# Side chains at a nanobody interface with an Smr domain-containing protein

The target was an Smr domain-containing protein from unclassified Nitrospirota.

Target sequence: MPEALEEVERFLDRATLSGFSSAMIIHGIGTGALKMAVTELLKDHPLVSALRPGKPEEGGPGVTVAELKT

Starting nanobody, numbered sequentially along the chain: QVQLQESGGGLVMTGGSLRLSCAVSGRTISTLVMAWFRQAPGKEREFVSGMIVIIDKTYSADSVKDRFTISRDKTKNTVYLQMNSLKPEDTAVYYCAADGFAVDGPNTEEGLYDYWGQGTQVTVSS

All structures and effects described here were computed, not measured by experiment.

## 1. A102L

The binding prediction for A102L, in the nanobody's CDR3, was a loss, and the starting design remained the parent. A102 had packed against target strand residue M24 and made a backbone-to-backbone hydrogen bond with it. The leucine variant could not be placed reliably on the target, so no contacts were available to explain the decline.

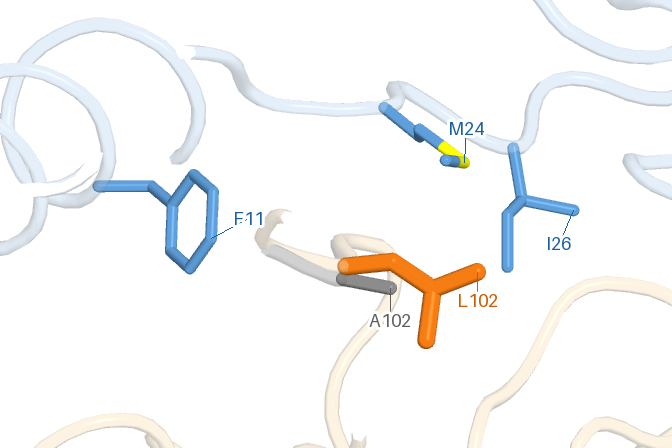
A102L near target F11, M24 and I26, with the old side chain in gray, the new one in orange and target residues in blue. Dashes in these pictures mark polar contacts in a single prediction; the text goes by what most predictions agree on, which may be fewer bonds.

## 2. L112F

No effect on affinity was expected from L112F in CDR3, and it was not kept. Leucine had touched target F20 and hydrogen-bonded to target R14 through its backbone. Phenylalanine lost that bond but spread across target F11, R14, A15 and F20. Other contacts disappeared, including the salt bridge from binder D99 to target R14, so the extra packing may simply have been offset.

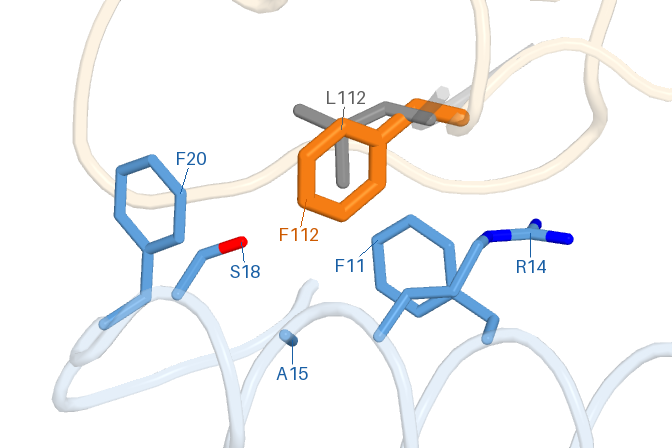
L112F beside target F11, R14, A15 and F20.

## 3. D99T

With D99T in CDR3, recognition of the target was predicted to improve, and this variant became the parent. Aspartate had formed a salt bridge with R14 on a target helix, whereas threonine made no lasting contact. Binder L112 gained packing against target F11, but L112 and binder D114 both lost their bonds to R14.

The contacts did not readily explain the gain. Possibly the loop settled better without the charge, since an exposed salt bridge often barely repays the cost of displacing water.

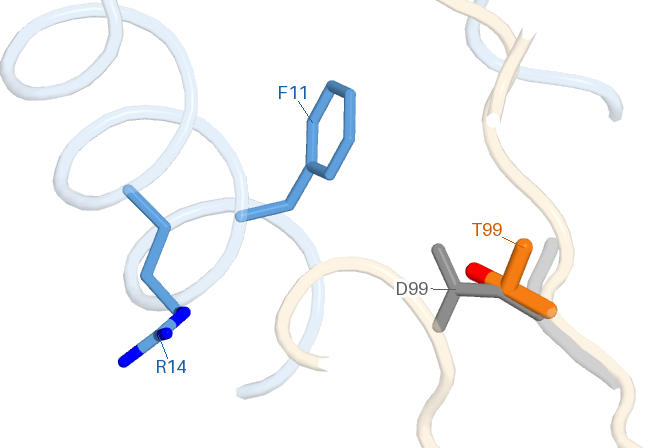
D99T with target F11 and R14.

## 4. T31M and A102W

The variant combining T31M in CDR1 with A102W in CDR3 came out far ahead in predicted affinity and became the parent. Threonine had only grazed the target, while methionine lay against its I26 and H27. Tryptophan kept the backbone bond to target M24 and extended the packing to I26, E58 and V63. Binder R27 also traded a hydrogen bond to the target's I26 backbone for a salt bridge with its E7.

Both larger side chains plausibly buried more nonpolar surface around target I26, though their contributions could not be separated. Evidently, bulk alone had not been leucine's problem at binder position 102.

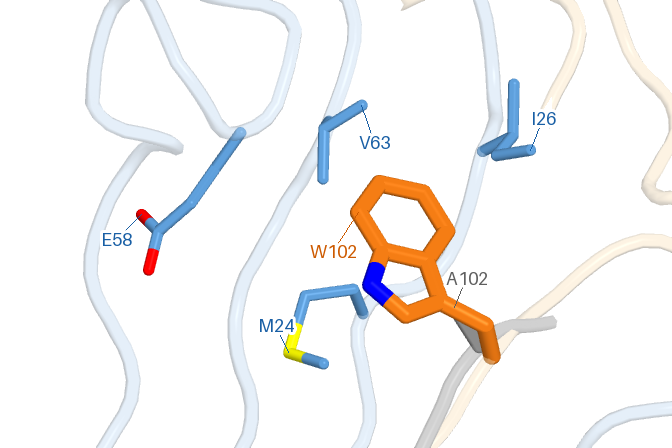
A102W among target M24, I26, E58 and V63.

## 5. L32E and G111P

With L32E in CDR1 and G111P in CDR3, computed affinity declined sharply, and the parent was retained. L32 had lightly touched target I26, and the G111 backbone had hydrogen-bonded to target R14. The variant yielded no trustworthy bound structure. A charge near nonpolar surface or a proline restricting the loop could each have been responsible.

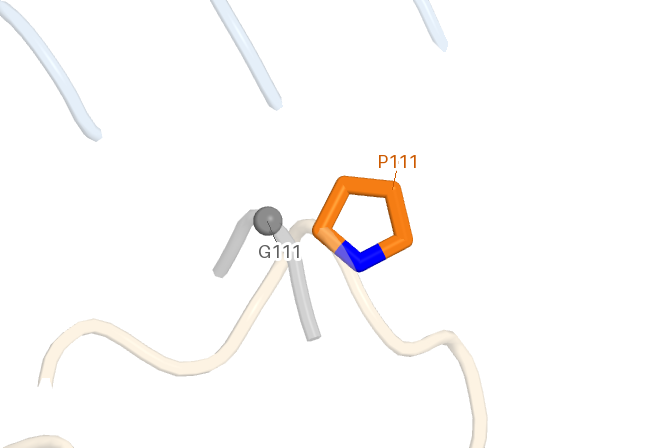
G111P, with no target residue close enough to be drawn.

## 6. G100K

The prediction for G100K in CDR3 was a large loss of binding, so it was dropped. Glycine had used its backbone to hydrogen-bond with target E7 and I26. Lysine kept the I26 bond and formed a salt bridge with E7, but binder R27 lost its own bridge to E7 and binder Y115 stopped packing there. The new charge apparently competed for a partner already in use, and any side chain may have crowded this site.

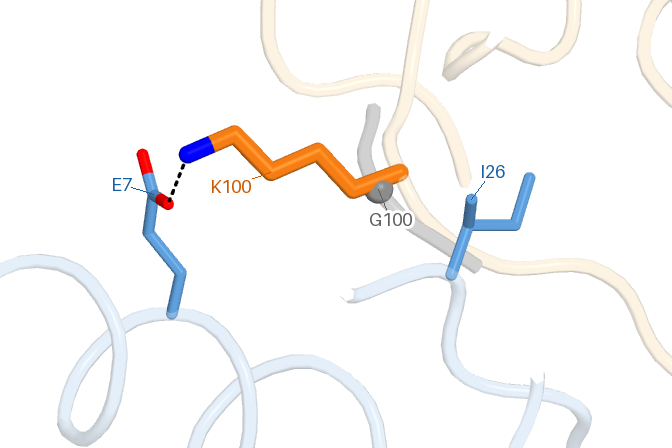
G100K with target E7 and I26.

## 7. I54L and G100A

The expected effect of I54L in CDR2 with G100A in CDR3 was strongly detrimental, and neither was kept. Isoleucine had covered target I26, G59 and V63, while leucine, which branches farther from the backbone, reached only G59. Alanine retained the backbone bond to target I26 but not the one to E7. Both replacements of G100 thus lost that bond, suggesting a preference for glycine, although here the poorer packing at binder position 54 may also have mattered.

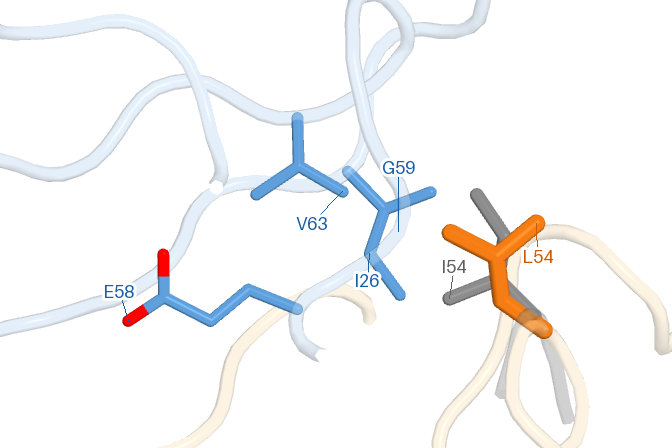
I54L near target I26, G59 and V63.

## 8. F101L and D104Y

With F101L and D104Y in CDR3, recognition was predicted to deteriorate severely, and the parent stood. F101 had packed against target F11 and I25, bridging helix and strand. D104 had rested on target F20 and S21 and hydrogen-bonded to S21 and S22. No dependable complex emerged for the variant. Shrinking the aromatic anchor, replacing a compact hydrogen-bond acceptor with a bulky ring, or both may have undone the fit.

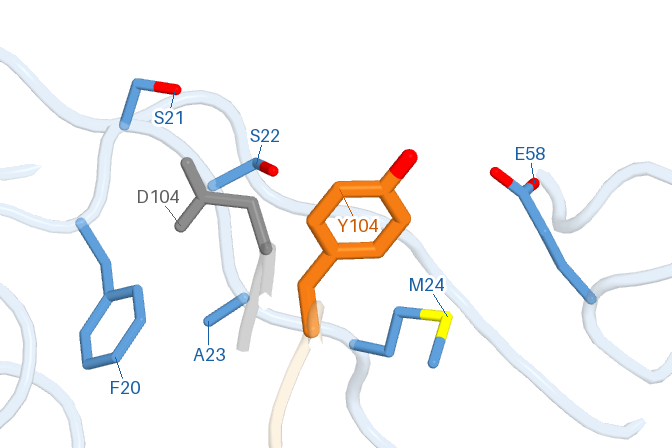
D104Y beside target F20, S21 and S22.

## 9. G105T and G111W

The variant carrying G105T and G111W in CDR3 came out far ahead of the parent in modelled affinity and replaced it. G105 had made no persistent contact, and threonine only brushed target F20. At binder position 111, a backbone bond to target R14 gave way to tryptophan packing against F11, R14 and F20. The backbone of binder V2 also gained a hydrogen bond to target E3.

An indole ring suits a patch of phenylalanines and arginine, offering a broad face to both. That made W111 the likelier contributor, but it was not tested alone.

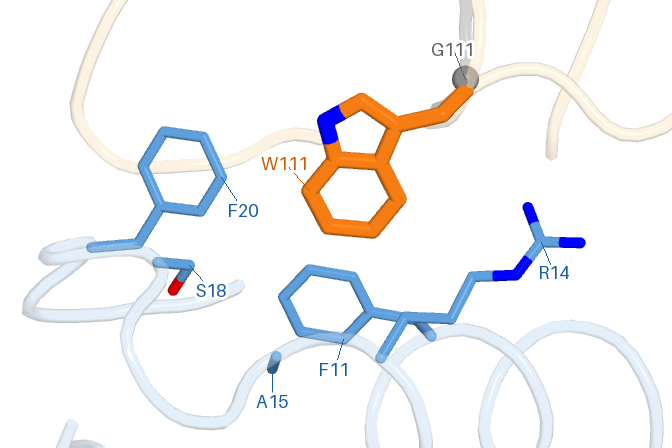
G111W against target F11, R14 and F20.

## 10. E109D and D114F

In silico, affinity fell steeply with E109D and D114F in CDR3, so the pair was discarded. Either acid at binder position 109 made only glancing contact with target F20. D114 had formed a salt bridge with target R10, despite lying near the like-charged E7. Phenylalanine packed on target E7, R10 and F11 but could not pair with a charge. Binder Q1, V2 and R27 also lost their bonds to target E3. The added packing seemingly could not replace these polar interactions.

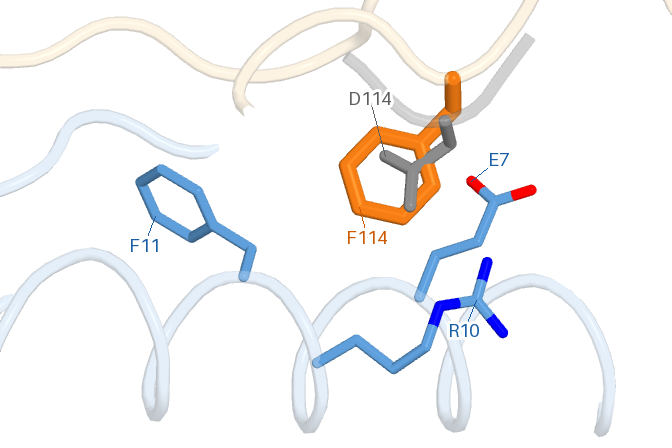
D114F with target E7, R10 and F11.

## 11. R27Y

The binding prediction for R27Y in CDR1 was a large loss, leaving the parent in place. Arginine had formed salt bridges with target E3 and E7, one helical turn apart. Tyrosine made neither and merely skimmed target L34, and the backbone bonds from binder Q1 and V2 to E3 vanished too. As a single substitution, this was good evidence that the acidic end of the helix favored a long, positive side chain.

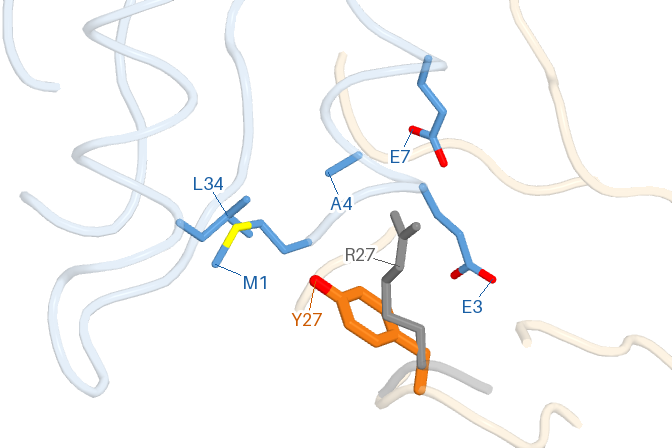
R27Y near target E3, E7 and L34.

## 12. R27T and Y115L

The predicted effect of R27T in CDR1 with Y115L in CDR3 was heavily detrimental, and both were set aside. Threonine, short and neutral, lost arginine's bridges to target E3 and E7. Leucine lost the hydrogen bond and packing that tyrosine had offered E7, and the binder's N-terminus again released E3. Losing R27 might have been enough, so the cost of Y115L remained uncertain.

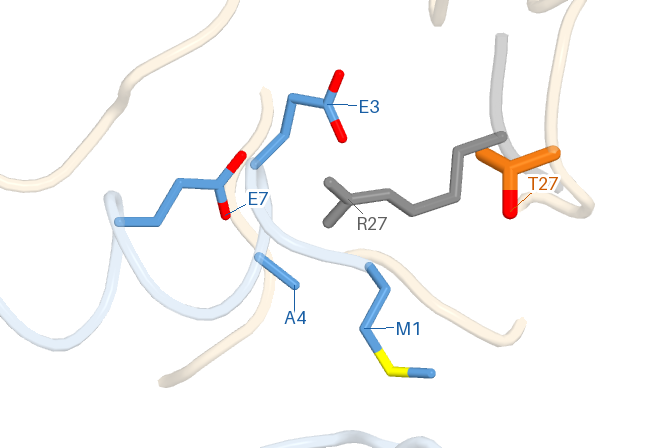
R27T with target E3 and E7.

## 13. V33W and W111L

With V33W in CDR1 and W111L in CDR3, recognition was expected to weaken greatly, and the parent was unchanged. At binder position 33, tryptophan hardly touched target I26, just as valine had. Leucine at 111 gave up the packing on target F11, R14 and F20, leaving a backbone bond to R14. Binder M31 also slipped off target I26. A smaller aliphatic group apparently could not cover the aromatic patch, though V33W may have disturbed its neighbors as well.

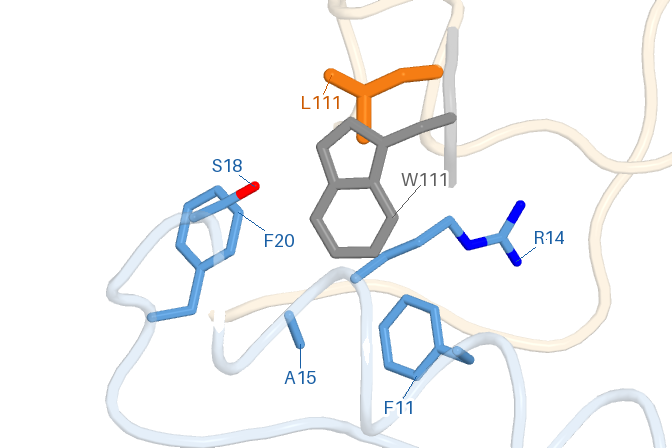
W111L beside target F11, R14 and F20.

## 14. W102G and W111Q

The variant with W102G and W111Q in CDR3 came out far behind in computed affinity and was not pursued. Glycine preserved the backbone bond to target M24 but none of the packing on M24, I26, E58 and V63. Glutamine offered only a backbone bond to target R14. New contacts from CDR2 did not compensate, suggesting that the surface buried by one or both tryptophans was important.

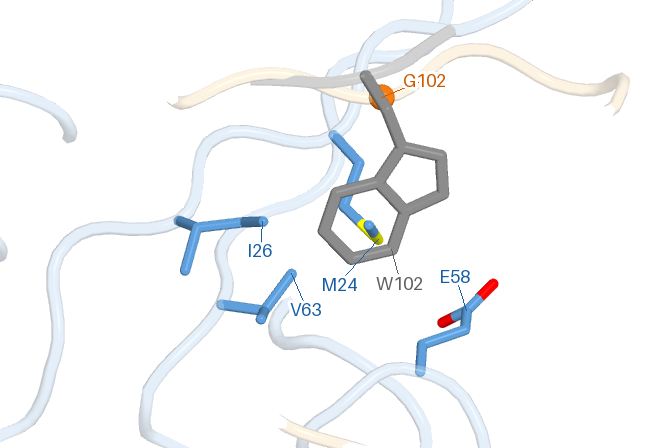
W102G with target M24, I26, E58 and V63.

## 15. I55K and V103I

In silico, affinity dropped markedly with I55K in CDR2 and V103I in CDR3, and neither was carried forward. Lysine still packed on target E58 and added a hydrogen bond to the E57 backbone, but formed no salt bridge. Isoleucine kept valine's contacts with target F11 and F20 while losing A23, and binder L112 lost its packing on F20. The extra carbon may have crowded a snug site, although these modest changes did not clearly explain so large a drop.

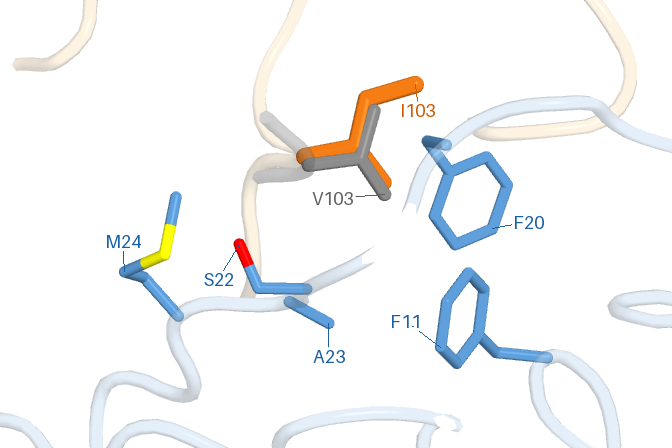
V103I near target F11, F20 and A23.

## 16. I55L and L112F

The prediction for I55L in CDR2 with L112F in CDR3 was a large loss of binding, and the parent was kept. Leucine at 55 packed on target E58 as isoleucine had. Phenylalanine at 112 retained target F20 but lost F11, while binder D104 lost its F20 packing and one bond to the target's S22 backbone. L112F had been neutral in variant 2, before W111 occupied the same patch. The two rings may have competed for room, though an effect of I55L could not be excluded.

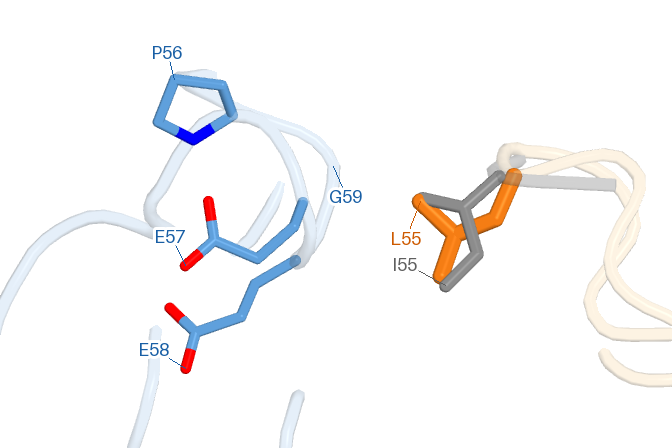
I55L beside target E57 and E58.

## 17. Y113R and Y115N

The expected effect of Y113R and Y115N in CDR3 was strongly detrimental, so neither was adopted. Y113 had only grazed target R10, and arginine found no stable partner. Asparagine barely reached target E7, losing the hydrogen bond and packing of Y115. Binder Q1, V2 and R27 also lost their bonds to target E3. Tyrosine's reach may have helped secure this edge, though an added positive charge near R10 could also have hurt.

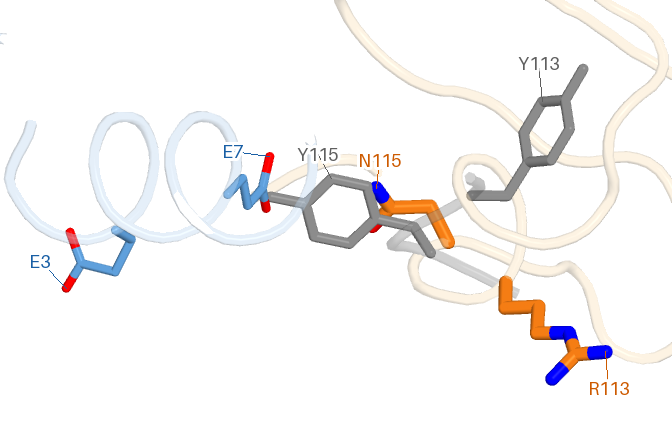
Y115N and Y113R with target E3 and E7.

## The resulting design and the target's preferences

The best design was variant 9, carrying T31M, D99T, A102W, G105T and G111W. It had a confidently modelled interface and was predicted to bind far better than the starting nanobody.

Final sequence: QVQLQESGGGLVMTGGSLRLSCAVSGRTISMLVMAWFRQAPGKEREFVSGMIVIIDKTYSADSVKDRFTISRDKTKNTVYLQMNSLKPEDTAVYYCAATGFWVDTPNTEEWLYDYWGQGTQVTVSS

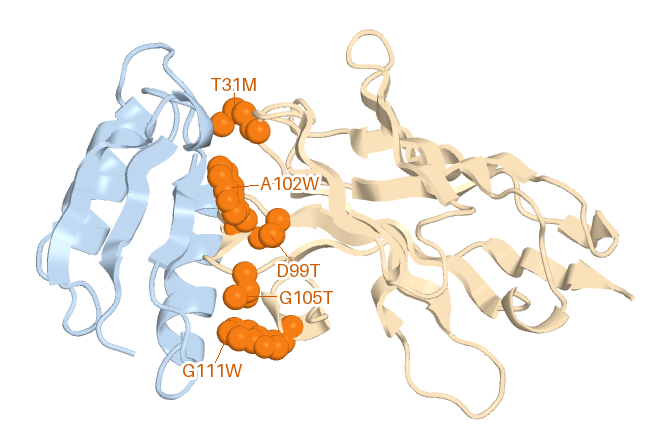
The final complex, with the target pale blue, the binder pale orange and side chains that differ from the start as orange spheres.

The predictions favored a CDR3 that hydrogen-bonded along the target's S22–I26 strand through binder G100, W102 and D104, with nonpolar side chains covering two patches. Around target M24, I26 and V63, they favored the broad ring of binder W102, flanked by M31 and I54. Around target F11, R14 and F20, they favored aromatic F101 and W111 alongside the smaller V103 and L112. Most of these preferences rested on paired substitutions or contacts alone.

At the polar edge, the favored arrangement placed binder R27 against target E3 and E7, Y115 against E7, and D114 against R10. A salt bridge was not valuable in itself: neutral threonine did better than aspartate at binder position 99, and glycine far better than lysine at 100.

The predictions argued against removing the binder's R27 charge, adding a side chain at 100, placing leucine at 102, shrinking the tryptophans, or enlarging residues beside an already filled patch.